# A minibinder on the strands of an arabinanase-related protein

The starting design was a helical minibinder of 90 residues, set against several strands and a short loop of its target, extracellular endo-alpha-(1->5)-L-arabinanase C-terminal domain-containing protein. All structures and binding effects described here were predicted by computation, and none is an experimental result.

Target sequence: MVASAAVVGKWRIVESATWSRDHLDLCGPAFLKIDADGTGEMAFGALTASVDGGFTPSGVDFDWNGADEGDQVTGTGWADLRDDGWLEGEIAYDNGDDTSFIAKPWPFSAAC

Starting binder sequence: SLWELLEEILENERALIELLEYIANSKFQPEEFRRAAAEALRIYEENGGDEEVLRYYGRKVVDGMRGKLNADKAKKLKRAAKRILKRNAR

From binder helix 2, Y22 and N25 reached target T56, P57 and D61. In the following binder loop, K27 and F28 lay over the strands around target G53. Binder helix 5 presented a basic row, K76, R79, R83 and R87, to the target's acidic D61, D63, D80, E90 and D98.

Each mutant carried one replacement and was compared with the working design, meaning the best design up to that point.

## The binder loop and the end of helix 2

F28D put aspartate in place of a binder ring that rested against target G53, D61 and F62. When this replacement was modeled, the complex was destabilized, and F28 stayed. The mutant could not be placed reliably on the target. It probably suffered from losing nonpolar surface and bringing a negative charge toward target D61.

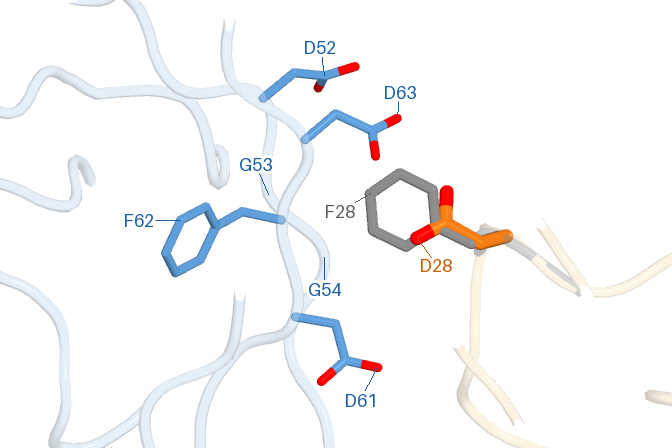
F28D laid onto the earlier design's pose, with the old side chain in gray, the new one in orange and target residues, including G53, D61 and F62, in blue. Only one of the repeated predictions is pictured each time, with dashes for its possible hydrogen bonds; the text counts only contacts that most of the models share.

N25M changed a helix 2 asparagine that touched target P57. The mutant's predicted affinity increased greatly, and it became the working design. Methionine kept the contact with target P57 and extended to F55 and T56. Its longer, nonpolar side chain likely covered this patch better than a short amide could.

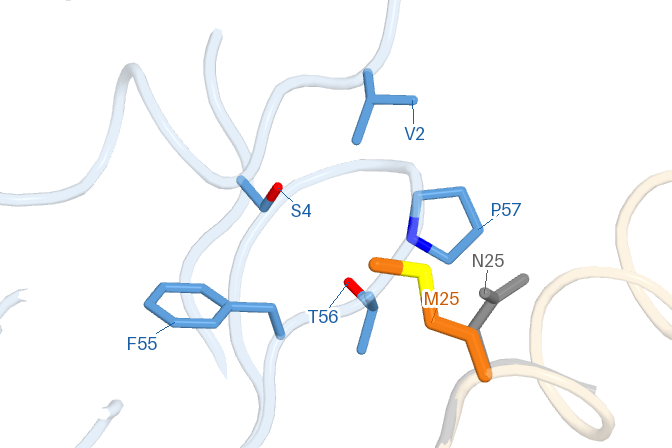
N25M beside target F55, T56 and P57.

## Polar contacts with target D52, D61 and D80

R83Y replaced a helix 5 arginine that lay against target W78 and formed salt bridges with target D61 and D80. In the prediction it hurt binding badly, so R83 was retained. No trustworthy pose emerged. Tyrosine might suit a neighboring tryptophan, but it lacks the positive charge that the flanking acids apparently favored.

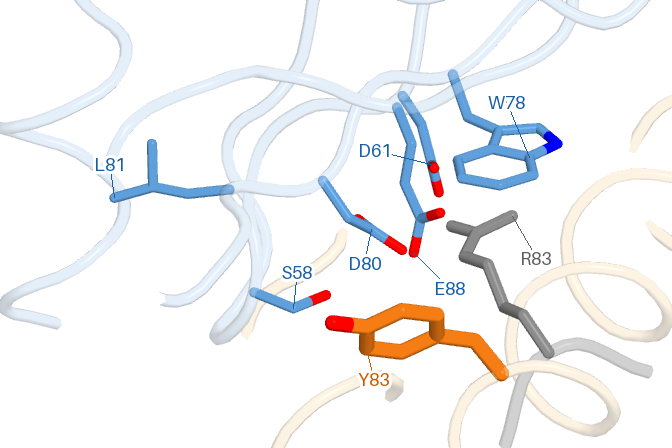
R83Y with target D61, W78 and D80.

K27L removed the binder loop's lysine, which paired with target D52, hydrogen-bonded to the backbone of G53 and touched G54. After this replacement, the binder showed a large loss in predicted affinity, and the mutant was set aside. Its placement was uncertain, but leucine can form neither a salt bridge nor a side-chain hydrogen bond, a plausible cause of the loss.

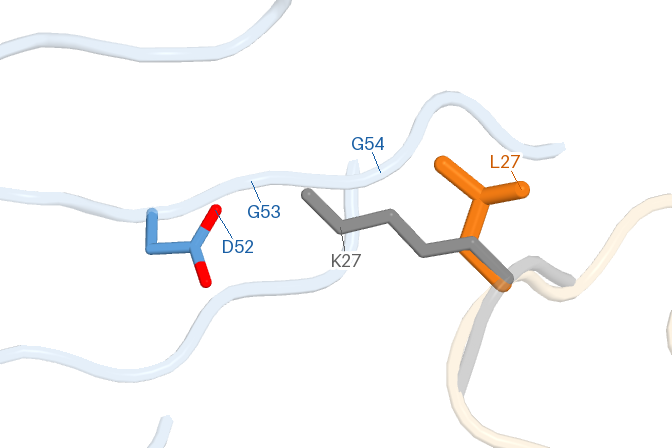
K27L laid onto the earlier design's pose, near target D52, G53 and G54.

K27H exchanged the same lysine, with its links to target D52, G53 and G54, for a polar ring. With histidine included, the binder was predicted to fall far short of the working design, which stayed as it was. Only the contact with target G54 survived. Shorter and usually neutral, histidine seemed unable to stand in for the charged tip of lysine.

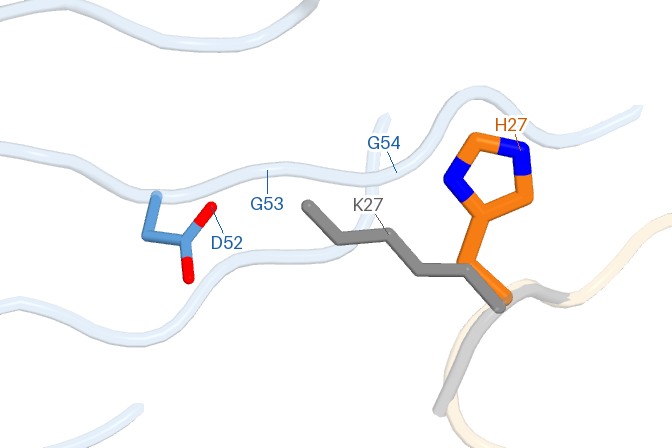
K27H with target D52, G53 and G54.

Y22E replaced a helix 2 tyrosine that leaned on target T56 and D61 and hydrogen-bonded to the latter. The modeled complex was strongly destabilized, and Y22 was kept. The mutant had no well-defined position on the target. Loss of the ring and repulsion from target D61 could both have contributed.

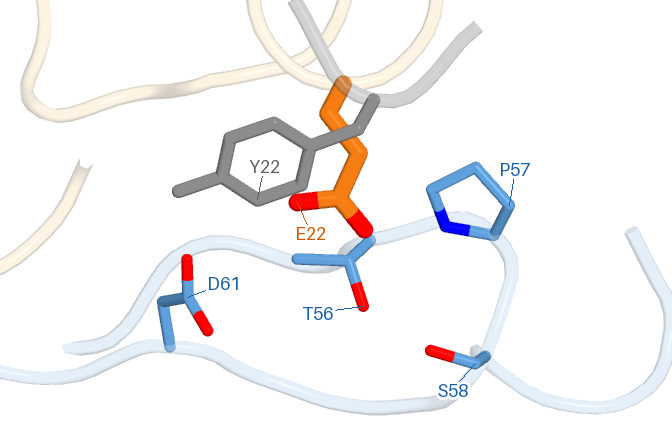
Y22E near target T56, P57 and D61.

## Helix 5 along the target strands

R79W put tryptophan where a binder arginine had hydrogen-bonded to target T76 and formed a salt bridge with target D98. Computed affinity increased, and the replacement joined N25M in the working design. The indole spread over target T76, G77, W78, E90 and A92 and made a hydrogen bond to E90.

Elsewhere, binder K75 took up a salt bridge with target D98, binder K76 gained a hydrogen bond to target T76, and binder K27 settled against target G53. The broad ring probably suited the shallow surface around target G77, while nearby lysines took over the arginine's polar partners.

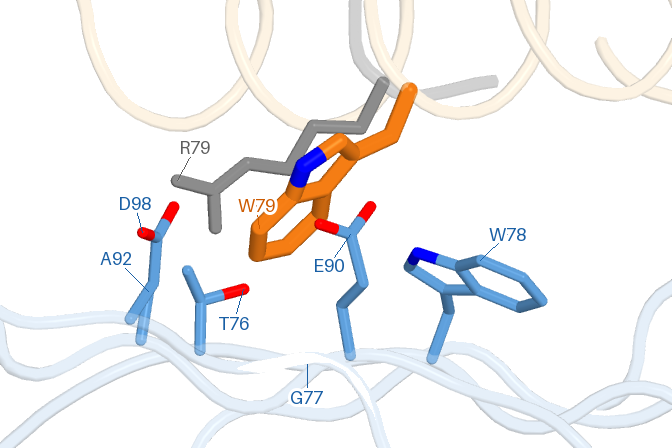
R79W among target T76, G77, W78, E90, A92 and D98.

K76V shortened the binder lysine that paired with target D63 and hydrogen-bonded to target T76. Evaluated in the model, it hurt binding severely and was dropped. Valine only grazed target D61. Binder D72 no longer sat close to the like charge of target D63, but any relief was apparently outweighed by the lost polar contacts. Valine's poor fit to helices may have added to the cost.

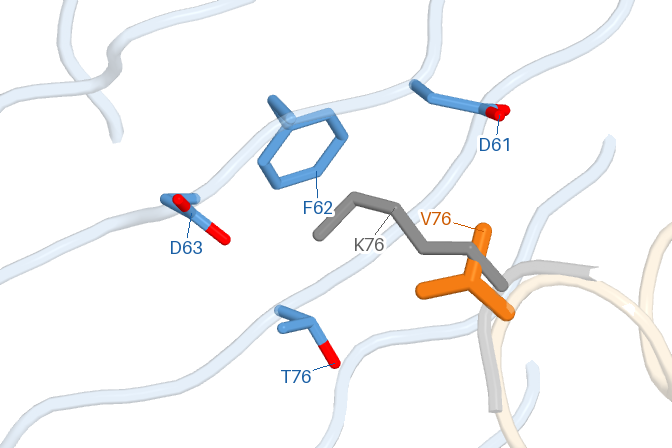
K76V with target D61, F62, D63 and T76.

R83V put a small branched side chain in place of the binder arginine that spanned target D61, W78 and D80. Predicted affinity afterward lay far below that of the working design, so the arginine remained. The model gave no dependable pose. Since a large aromatic and a small aliphatic residue both fared poorly here, the missing charge was the simplest shared explanation.

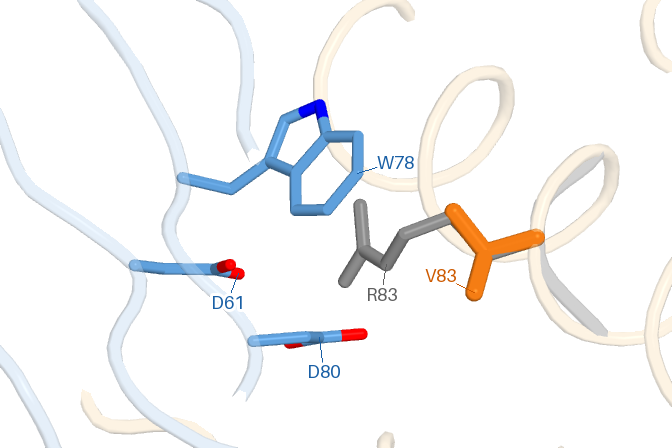
R83V laid onto the earlier design's pose, with target D61, W78 and D80.

K73Q neutralized a helix 5 lysine that had no lasting contact with the target. With it included, the binder was predicted to outbind the working design, and it was carried forward alongside N25M and R79W. Glutamine made no consistent contact either, so the contacts at this position did not explain the gain.

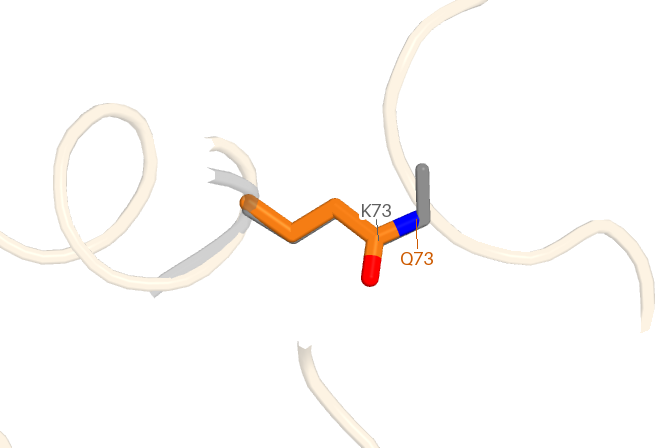
K73Q on the binder, with no target residue near enough to be drawn.

## Around target D61, F62 and P57

F28V kept the binder loop position nonpolar while removing the ring that met target G53, D61 and F62. When it was modeled, the complex was greatly destabilized, and the mutant was discarded. No reliable arrangement was found for it. Hydrophobic character alone seemed insufficient, perhaps because valine was too short to reach across the strands.

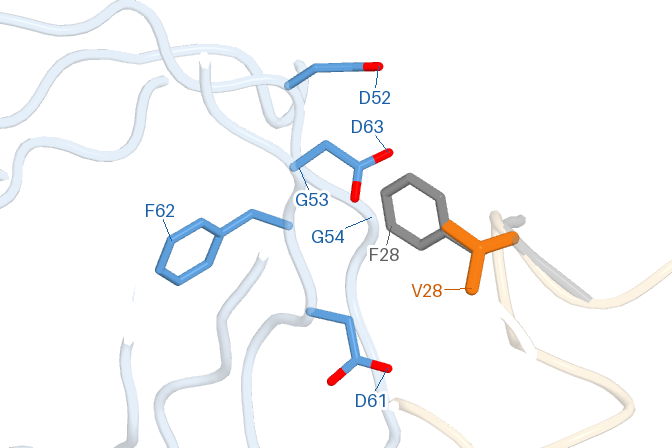
F28V laid onto the earlier design's pose, near target G53, D61 and F62.

K76H altered the binder lysine that now lay along target D61 and F62 while keeping its salt bridge to target D63 and hydrogen bond to target T76. The mutant's predicted affinity decreased, and lysine stayed. Histidine touched target D61, F62 and T76 and hydrogen-bonded to D63. It preserved more of the interface than valine had, but a hydrogen bond was probably an incomplete substitute for the charge pair.

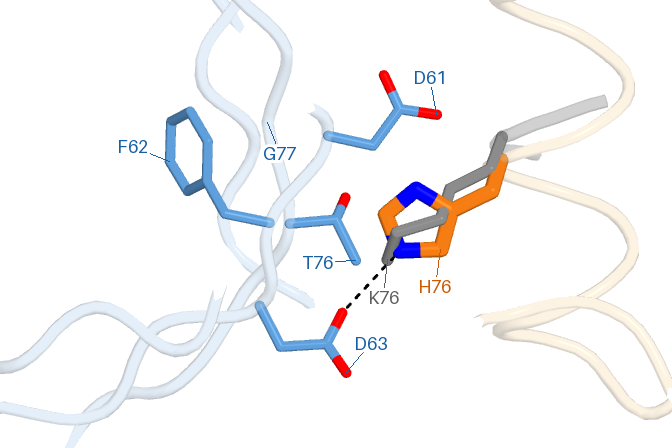
K76H with target D61, F62, D63 and T76.

E21D trimmed a helix 2 glutamate that only brushed target P57. By the prediction, it neither helped nor hurt binding appreciably, and it was not adopted. Aspartate made the same glancing contact, consistent with a position at the rim of the interface.

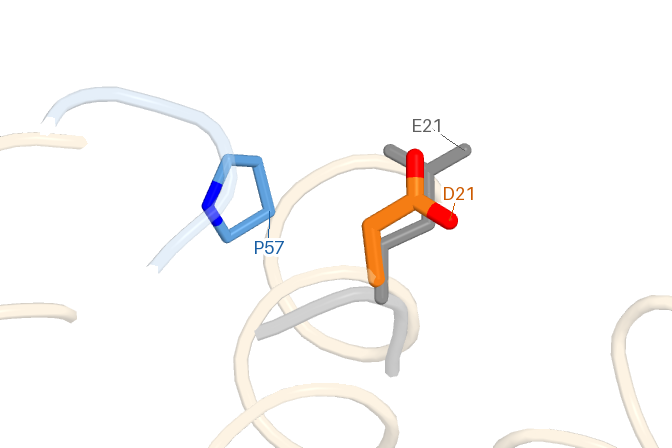
E21D beside target P57.

F28M exchanged the binder ring over target G53, D61 and F62 for a flexible nonpolar chain. The binder then showed a steep loss in computed affinity, and phenylalanine was retained. Methionine still reached target G53 and F62 but missed D61. Next door, binder K27 lost its salt bridge to target D52 and its packing against G53, suggesting that the ring also helped to position the loop.

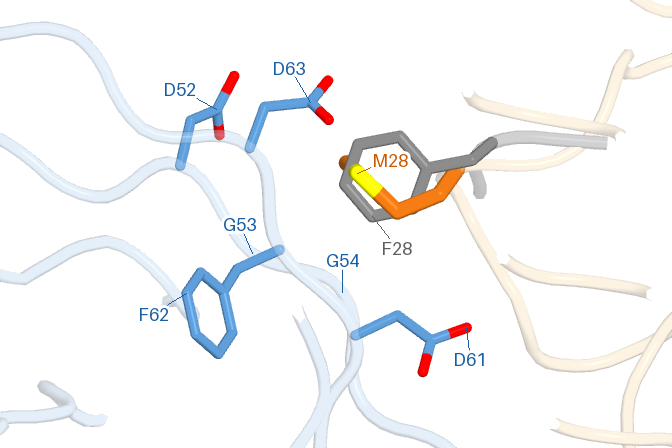
F28M with target D52, G53, D61 and F62.

Y22F removed only the hydroxyl from the binder tyrosine that contacted target T56 and hydrogen-bonded to target D61. With this replacement, the binder was expected to underperform the working design, so Y22 stayed. The ring still met both target residues, but the hydrogen bond was gone. This close comparison suggested that the hydroxyl made a contribution of its own.

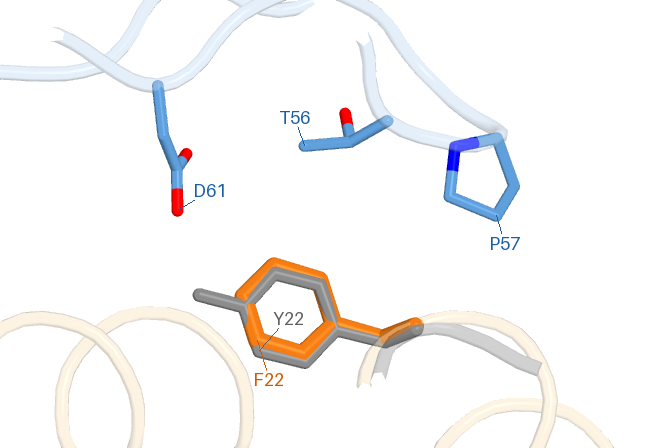
Y22F with target T56, P57 and D61.

## The target strand at D52 and the loop at P57

K27G deleted the binder side chain that paired with target D52, hydrogen-bonded to the G53 backbone and ran along G53 and G54. The modeled complex was much less stable, and the mutant was rejected. Glycine held no persistent contact with the target. Farther away, binder K75 came against target A92, and binder D72 approached the like charge of target D94. As with leucine and histidine, the absence of a long, positively charged side chain was the likely problem.

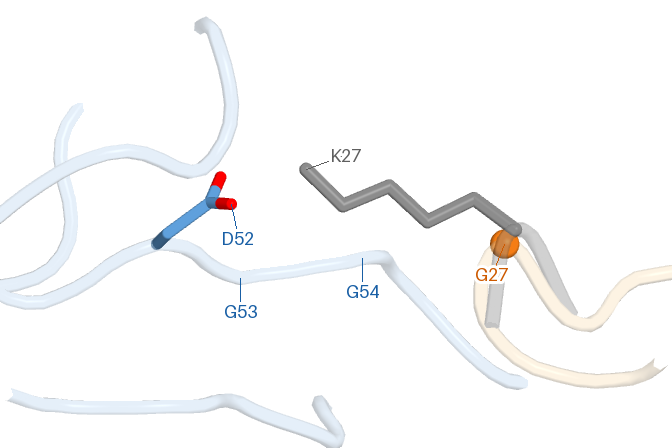
K27G with target D52, G53 and G54.

E21F placed an aromatic ring where the binder glutamate had skimmed target P57. Predicted affinity was roughly maintained, and the working design kept E21. Phenylalanine found target M1, while binder K27 lost its packing against target G53. These changes may have offset one another, or each may have mattered little.

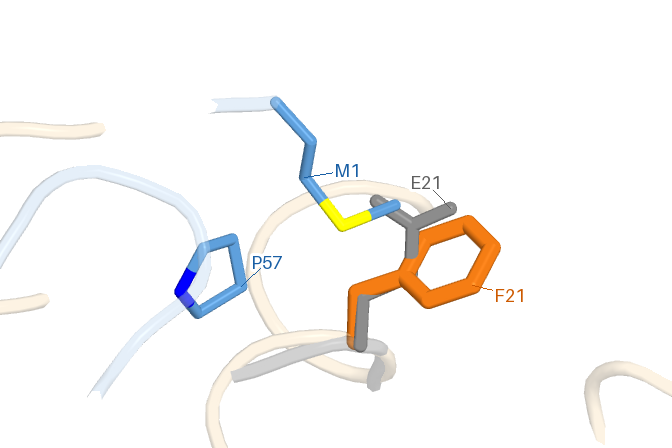
E21F with target M1 and P57.

## The interface as a whole

The best design combined N25M, R79W and K73Q. Its predicted binding was far better than that of the starting design, and its interface was modeled with confidence.

Final binder sequence: SLWELLEEILENERALIELLEYIAMSKFQPEEFRRAAAEALRIYEENGGDEEVLRYYGRKVVDGMRGKLNADQAKKLKWAAKRILKRNAR

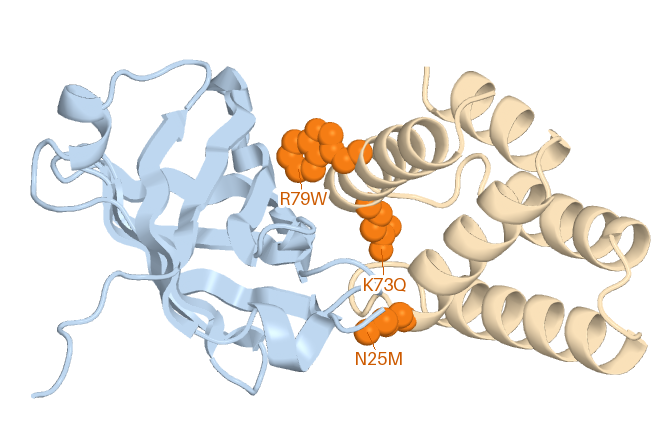
The whole final complex, with the target in pale blue, the binder in pale orange and the side chains changed by N25M, K73Q and R79W as orange spheres.

The predictions favored long, positively charged binder side chains opposite the target's aspartates: K27 for target D52, K76 for target D63, and R83 for target D61 and D80. Every replacement tried at these positions lowered predicted affinity. Binder K75 and R87 also formed salt bridges, with target D98 and D80 respectively, although neither was varied.

Between the charges, the predictions favored large side chains that covered the target surface. On the binder, this meant methionine at 25 against target F55 to P57, phenylalanine at 28 across target G53, D61 and F62, and tryptophan at 79 around target G77. Binder position 22 did best with tyrosine, which supplied both a ring and a hydrogen bond to target D61. Outside the main contacts, binder position 21 tolerated both replacements tried, and glutamine was preferred to lysine at 73.

The changes to avoid, by these predictions, were acidic residues at binder positions 22 and 28, non-aromatic substitutes for binder F28, removal of the binder Y22 hydroxyl, and loss of the positive charge at binder positions 27, 76 and 83.